Biochemist: One phenylalanine stands out on this target, set in a short helix with a leucine beside it. The protein is an immunity protein 35 domain-containing protein from Pseudomonadota, and the binder is an antibody Fv.

The target sequence is: MLTYNQALKLAETWCHVLCGDGVEIVINKVIKKPYGWIFFYQNSTFLTSDDYQHALIGNAPIIIDRINGEIRVTGTSKSLSEYLTDYEATIPKARLDLSLPNEP

The starting Fv is: VH: DVQLKQSGSSLVQPSQSLSVTCTVSGFSSGDDFSHWVRQSPGKGLEWLGVIEFDGYATYNAAFISRLSITKDNSKSQVFFKMNSLQARDTAIYYCAREALLDDGVFAMAYWGQGTSVTVSS VL: DIQVTQTPSSLSASLGGKVTITCKTSQDVSFGFAWYQHKPGKGPRLLIHYTRRLQPGIPSRFSGSGSGRDYSFSISNLEPEDIATYYCLQTLEPETFGGGTKLEIK

Modelled complex:
Amino acid sequence: MLTYNQALKLAETWCHVLCGDGVEIVINKVIKKPYGWIFFYQNSTFLTSDDYQHALIGNAPIIIDRINGEIRVTGTSKSLSEYLTDYEATIPKARLDLSLPNEP
Amino acid sequence: DVQLKQSGSSLVQPSQSLSVTCTVSGFSSGDDFSHWVRQSPGKGLEWLGVIEFDGYATYNAAFISRLSITKDNSKSQVFFKMNSLQARDTAIYYCAREALLDDGVFAMAYWGQGTSVTVSS
Amino acid sequence: DIQVTQTPSSLSASLGGKVTITCKTSQDVSFGFAWYQHKPGKGPRLLIHYTRRLQPGIPSRFSGSGSGRDYSFSISNLEPEDIATYYCLQTLEPETFGGGTKLEIK
């Protein structure tokens, strides 16, 4: 199983490769689930300044699977809880009953 | 506009349980987190726990053995229960809502009016 | 758990003056930091989130700054309505409030 630090490194790499160098993970809000983590990301200039013009439009947080590191991108056409419900329907019940990952 | 309304003040005898209901009105996305915080006479603000939009709860380690946070999304209600109250638990108990703000960052911006709880000696 | 040390525990200042409150954390919280005003008989009021982002309706004489483990909050041009207790909050779960700063205006 992945550790939090391994999952964070995957999320950071995904963000760098697919969103570009100016996009970072919002590490002060990571959602933990029995199956892994949900990471948020944003333009790094916006995170360190009040310049709203650099804000990412249509953020779609990512789910990282605890077992294999699979990354699932959510979307902006419905709520995050609706996206998580859809994802969880693909997860075996035994995995939904696991304890949360250790670490923040 | 989101508003949080809490159940009224309580007088509780020692070793009994406290139950507080927080009702959310106004528009809610369902992506919010519900926190519980107390303010006691001898201390400032103290974070007690949080429940996620899907019902998963996390607690302050000092309270985890006697605290339960649950919710009913169909009624827009969050339930706080704390067992084995003692005089030191006399406080004002608040529900608070952490929401994703327009700037793309979560913040605990909406607060209930507070529920005053007195534990008789 | 992240410890938060808020200083000073109390302040006394003059109208029109400026005060600064500081909070230190036991570990890096990466701008996950907020400031609250608390008055008797009312719920806490969020003033600043994410270190320095002012909430709508909060006067610009309130400000926040910091990074890593060191965070500061200032009120300039003090007014009588600013009499309150102020709390910092580190926002990485589990959250931790500072001990509070009681502000009085002489």

Structural biologist: All the structures and effects here come from computation, not experiment. Numbering runs sequentially along each chain. Antibody residues carry VH or VL, and the rest are the target's. Each trial is compared with the parent, the best design so far. At the start, the model cannot place the Fv reliably.

Biochemist: What does VL S30R do?

Structural biologist: It ranks higher and becomes the parent. The Fv now has a defined position, with VL Arg30 in CDR-L1 forming a salt bridge to Glu12 and resting against Ile27. Arginine offers reach and charge that serine lacks, which may help anchor the loop.

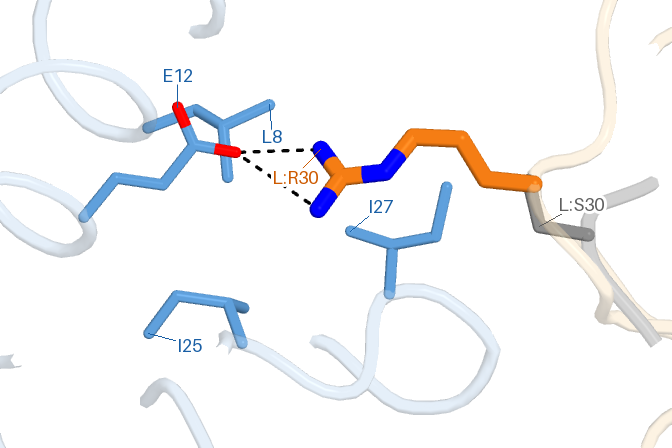
VL S30R near Glu12 and Ile27, with the old side chain gray, the new one orange and target residues blue. Throughout, dashed lines are the polar contacts of just the one model drawn; the description keeps to bonds found in a majority of the models.

Biochemist: And VH Y56R, in CDR-H2?

Structural biologist: Predicted affinity is higher, so it stays. Tyrosine and arginine both lie against the target's Leu100, leaving no obvious local explanation. Elsewhere, VL Tyr50 gains a hydrogen bond to Glu24.

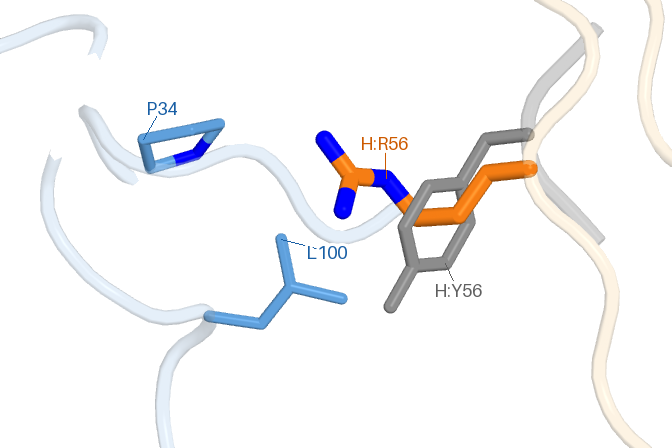
VH Y56R with the target's Pro34 and Leu100.

Biochemist: What about VH F106L with VL R53A?

Structural biologist: Computed binding goes down sharply, and the placement becomes uncertain. In the parent, VH Phe106 in CDR-H3 contacts Lys29 and Phe40, and its backbone bonds to Asn28. VL Arg53 in CDR-L2 hydrogen-bonds to the backbone of Phe46 and Leu47, that helical pair. Both replacements are smaller, and either could be responsible.

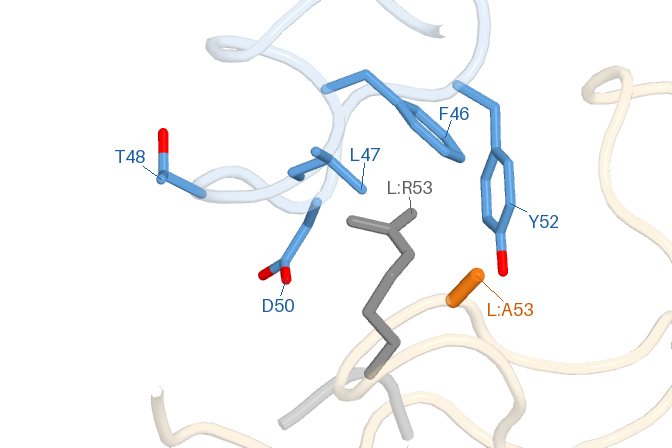
VL R53A near Phe46, Leu47 and Thr48.

Biochemist: How does VH F53H fare?

Structural biologist: It ranks lower. The phenylalanine in CDR-H2 nestles among Ile31, Leu80, Ser81 and Leu84, whereas histidine only grazes Ser81. VH Asp31 also loses Ser79. A smaller, more polar ring probably suits this largely hydrophobic patch less well.

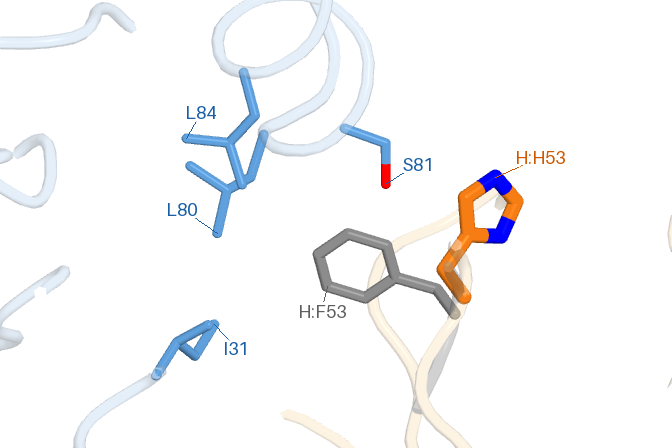
VH F53H among Ile31, Leu80, Ser81 and Leu84.

Biochemist: Suppose CDR-L2 takes VL Y50R and VL R53M.

Structural biologist: That design is less likely to bind, by the model. VL Arg50 takes over the backbone bonds to Phe46 and Leu47, while VL Met53 lies against Asp50 and Tyr52. The tyrosine's contacts with Glu24 and Val26 disappear, and VH Val105 leaves Val26 and Leu47. New CDR-L1 contacts, including a salt bridge from VL Arg30 to Glu24, apparently do not compensate.

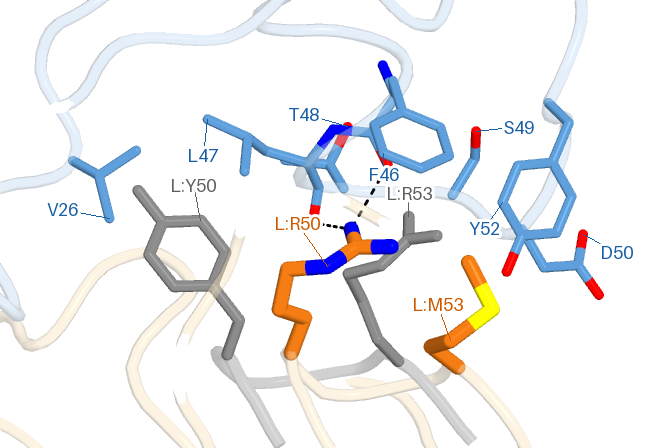
VL Y50R and VL R53M near Phe46, Leu47, Asp50 and Tyr52.

Biochemist: And VL R52T, in the same loop?

Structural biologist: Predicted affinity is lower. The arginine lies along Thr48 and bonds to its backbone; threonine bonds to the Leu47 backbone instead. VH Leu100 gains Phe40, but VH contacts with Leu47, Ser79 and Leu80 are lost. Threonine may be too short to cover this part of the helix.

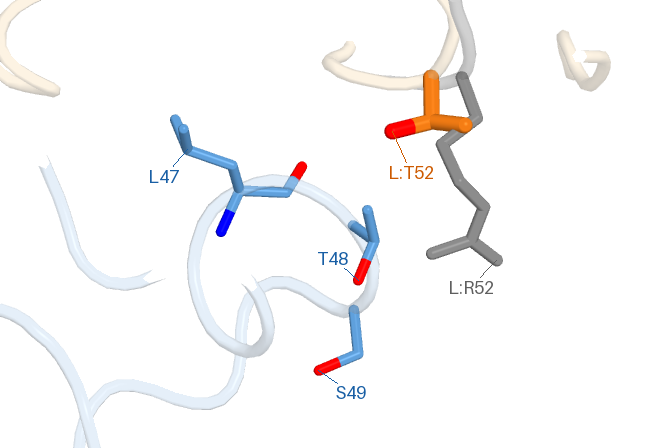
VL R52T beside Leu47, Thr48 and Ser49.

Biochemist: What happens with VL F31R and VL R53L?

Structural biologist: Computed binding goes up, making this the parent. VL Phe31 has no stable contact, but arginine there forms a salt bridge with Glu24. VL Leu53 trades backbone hydrogen bonds for side-chain packing against Phe46, Leu47 and Asp50. Either change could help. The gain comes despite VH Glu52 losing its salt bridge to Lys33 and VH Phe53 drawing away from Leu80 and Ser81.

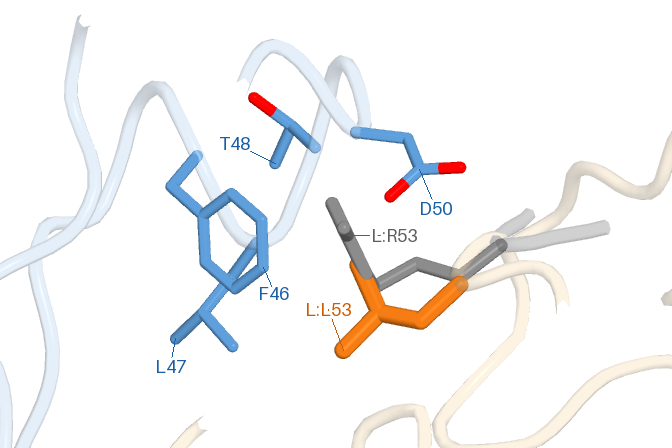
VL R53L with Phe46, Leu47 and Asp50.

Biochemist: Take VH F106V together with VL R30K, L54I and L92V.

Structural biologist: It ranks far lower. The first three keep their partners: Lys29 and Phe40, Ile27, and Asp50, respectively. VL Val92 in CDR-L3 loses the leucine's contact with Asn28, and CDR-H1 loses contacts with Lys29, Leu80 and Ser81. Smaller side chains may fill the interface less well, but no single mutation can be blamed.

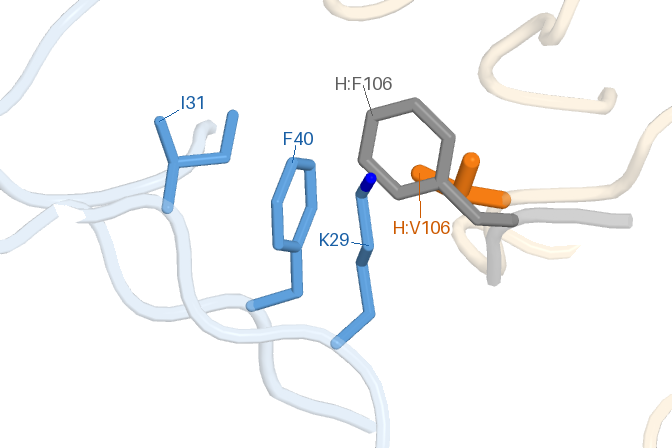
VH F106V near Lys29, Ile31 and Phe40.

Biochemist: How about VH F53M with VL G32E?

Structural biologist: The model finds it much less likely to bind and cannot settle on a complex. The original residues only brush the target, VH Phe53 at Ser81 and VL Gly32 at Asn28, so lost contacts explain little. Glutamate may crowd a spot where glycine fits, though that is untested alone.

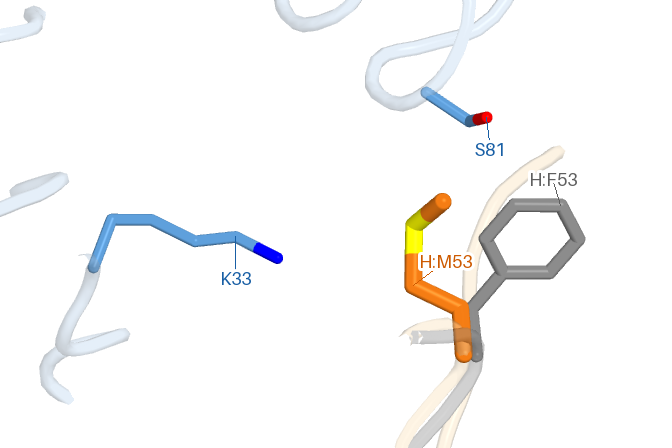
VH F53M laid onto the parent's pose, near Lys33 and Ser81.

Biochemist: What of VH E98Q, L100P and G104S, plus VL Y50R?

Structural biologist: Predicted affinity is far lower, again without a reliable placement. In the parent's CDR-H3, VH Glu98 pairs with Lys29, VH Leu100 contacts Phe40, and VH Gly104 skims Phe40 and Asn59. VL Tyr50 covers Val26, Asn28 and Leu47. Removing the charge, constraining the loop with proline or losing the ring could each be costly.

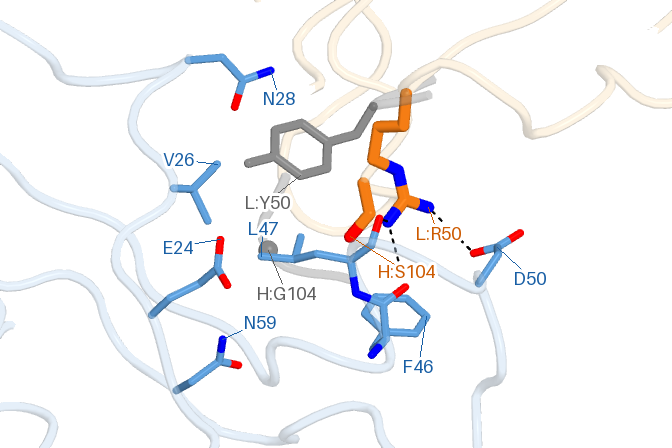
VL Y50R and VH G104S near Val26, Asn28, Leu47 and Asn59.

Biochemist: And VH D102F, D103A and V105L, with VL L92Y?

Structural biologist: This ranks higher, and all four carry forward. VH Asp102 has no steady partner, whereas phenylalanine reaches Tyr52, Ala55 and Ile57. VH Ala103 keeps the backbone bond to Gln42 and the contact with Phe46. VH Leu105 adds Leu47 to the valine's Val26 contact, and VL Tyr92 stays on Asn28. A less acidic, more hydrophobic CDR-H3 plausibly suits this nonpolar surface, though the credit belongs to the set.

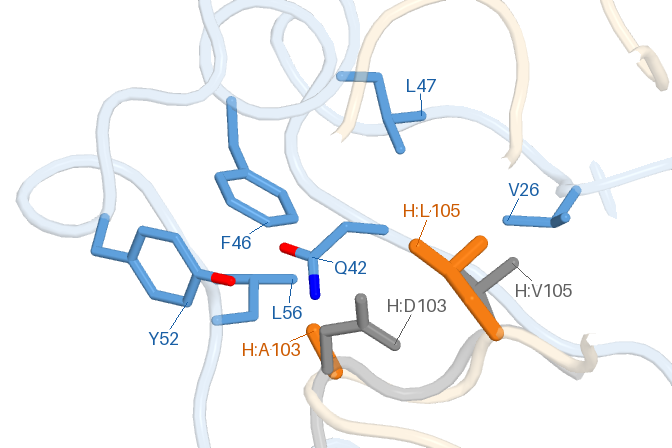
VH D103A and VH V105L near Val26, Gln42, Phe46 and Leu47.

Biochemist: What do VH D54E and VL G32S do?

Structural biologist: Computed binding goes down. VH Glu54 keeps the salt bridge to Lys33, and VL Ser32 makes fuller contact with Asn28. Despite gains elsewhere, VL Tyr92 loses Asn28 and VH Asp31 loses its hydrogen bonds to Leu80 and Ser81. The added bulk may shift the Fv.

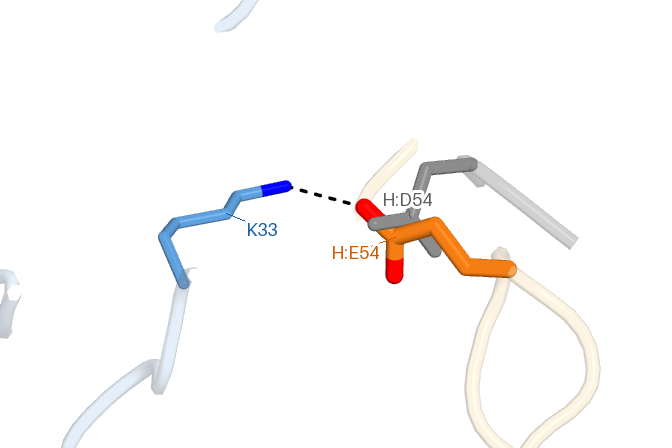
VH D54E beside Lys33.

Biochemist: Consider VH R56F and F102W with VL R30F and T91S.

Structural biologist: Predicted affinity is about the same, so the parent stands. VH Phe56 still meets the target's Leu100, VL Phe30 still meets Ile27, and VL Ser91 still grazes Asn28. VH Trp102 exchanges Ile57 for Phe46. VH Glu52 regains Lys33 while some hydrophobic contacts slip. Neither arginine seems essential in this setting.

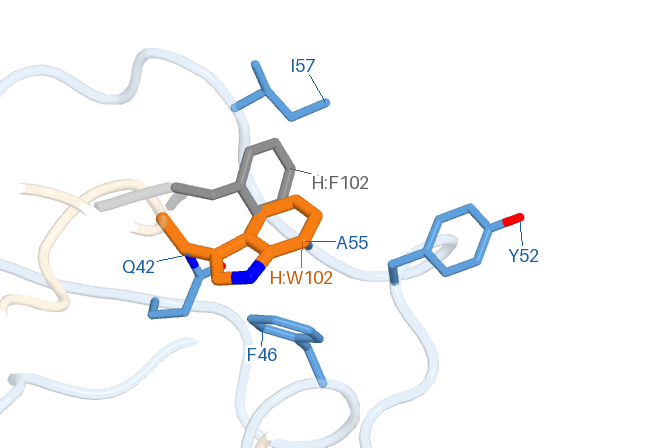
VH F102W among Phe46, Tyr52, Ala55 and Ile57.

Biochemist: And VL E93D, in CDR-L3?

Structural biologist: The ranking is essentially unchanged, and the mutation is not kept. The glutamate sits near the like-charged Glu103, while the shorter aspartate has no lasting contact. Any repulsion relieved seems to matter little.

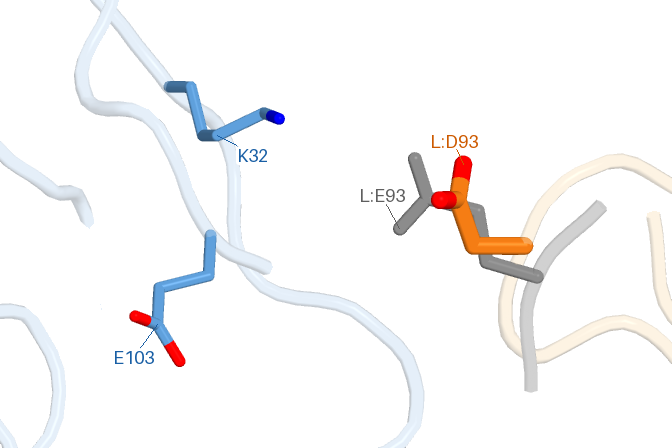
VL E93D with Lys32 and Glu103.

Biochemist: What about VH E52T with VH F53Y?

Structural biologist: By the model, the pair is less likely to bind. VH Thr52 gives up a faint contact with Ile31. VH Tyr53 sits more closely against Ser81, but VH Asp31 loses its hydrogen bond to that serine, so the ring may be intruding. Losing a negative charge near Lys33 could also contribute.

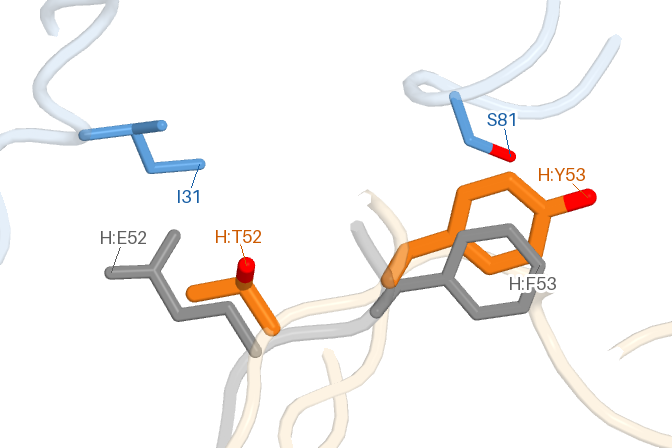
VH F53Y and VH E52T near Ile31 and Ser81.

Biochemist: How does VL Y50W compare?

Structural biologist: It ranks lower. Tryptophan keeps Asn28 and Leu47 and bonds to the Leu47 backbone, but loses Val26. CDR-L1 gains hydrogen bonds, yet VL Arg31 loses its salt bridge to Glu24 and VL Arg52 leaves Thr48. The larger ring seems to rearrange its neighbours at a net cost.

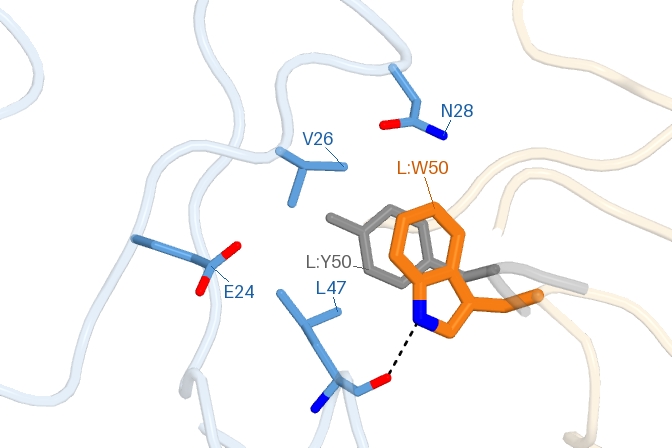
VL Y50W with Glu24, Val26, Asn28 and Leu47.

Biochemist: And VH G30I with VL G32Y?

Structural biologist: Computed binding goes down steeply. VL Tyr32 spreads over Val26, Ile27 and Asn28 and bonds to the Ile27 backbone. But VH Ile30 in CDR-H1 only rests against Ser81, where the glycine makes a backbone hydrogen bond. VH Asp54 loses Lys33, VH Asp31 its bond to Leu80, and VH Ala103 its contact with Phe46. One or both glycines probably permit a close approach that bulk prevents.

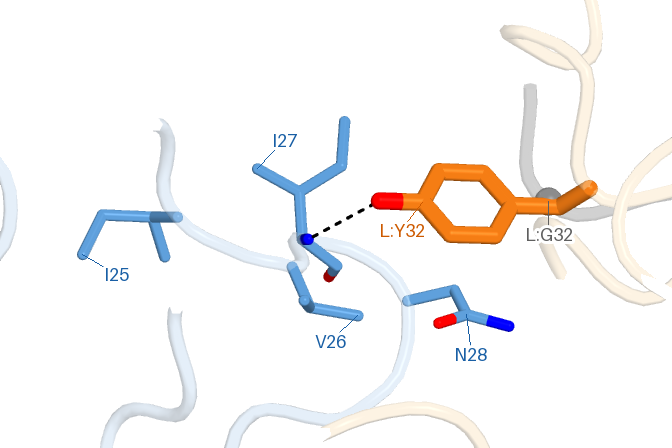
VL G32Y beside Val26, Ile27 and Asn28.

Biochemist: What happens with VL R52L and VL E93T?

Structural biologist: Predicted affinity is higher, and both are kept. VL Leu52 gives up the bond to the Thr48 backbone but lies along Thr48, Ser49 and Asp50, coverage that threonine there lacks. VL Thr93 removes the charge near Glu103, though the aspartate result suggests that matters little. Meanwhile, VL Arg31 swaps its Glu24 salt bridge for a bond to the Leu47 backbone, VL Leu53 loses Leu47, and VH Arg56 nears the like-charged Lys33. The leucine may drive the gain, but it is not isolated.

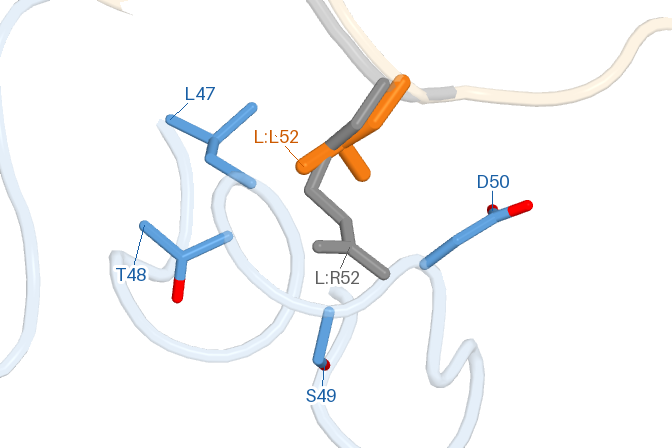
VL R52L along Thr48, Ser49 and Asp50.

Biochemist: Which design is best overall?

Structural biologist: That one, which ranks far higher than the start and has a confidently modelled interface. It carries VH Y56R, D102F, D103A and V105L, and VL S30R, F31R, R52L, R53L, L92Y and E93T.

Its sequence is: VH: DVQLKQSGSSLVQPSQSLSVTCTVSGFSSGDDFSHWVRQSPGKGLEWLGVIEFDGRATYNAAFISRLSITKDNSKSQVFFKMNSLQARDTAIYYCAREALLFAGLFAMAYWGQGTSVTVSS VL: DIQVTQTPSSLSASLGGKVTITCKTSQDVRRGFAWYQHKPGKGPRLLIHYTLLLQPGIPSRFSGSGSGRDYSFSISNLEPEDIATYYCLQTYTPETFGGGTKLEIK

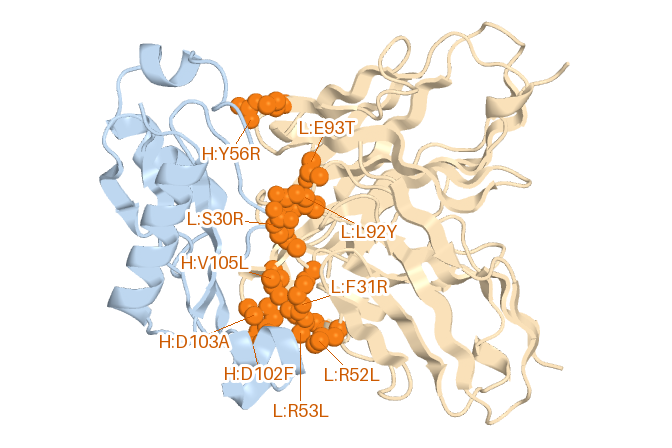
The final complex, with the target pale blue, the Fv pale orange and side chains that differ from the start as orange spheres.

Biochemist: So what does this target want from a binder?

Structural biologist: The predictions favor hydrophobic cover on and around the helix bearing Phe46 and Leu47: leucines at VL 52, VL 53 and VH 105, alanine at VH 103, and tyrosine at VL 50. They also favor an aromatic ring at VH 102 near Ala55, and retaining VH Phe106 against Lys29 and Phe40, and VH Phe53 by Ser81.

Polar anchors complete the modelled interface. VH Glu98 and VH Asp54 pair with Lys29 and Lys33, VH Gly30 and VH Asp31 hydrogen-bond around Ser81, and VL Arg31 bonds to the Leu47 backbone. VL 30 and VH 56 appear to accept arginine or phenylalanine.

The predictions argue against histidine at VH 53, threonine at VL 52 and tryptophan at VL 50. Less certainly, since these changes come only in combinations, avoid arginine at VL 50, smaller side chains at VH 106, and anything larger than glycine at VH 30 or VL 32.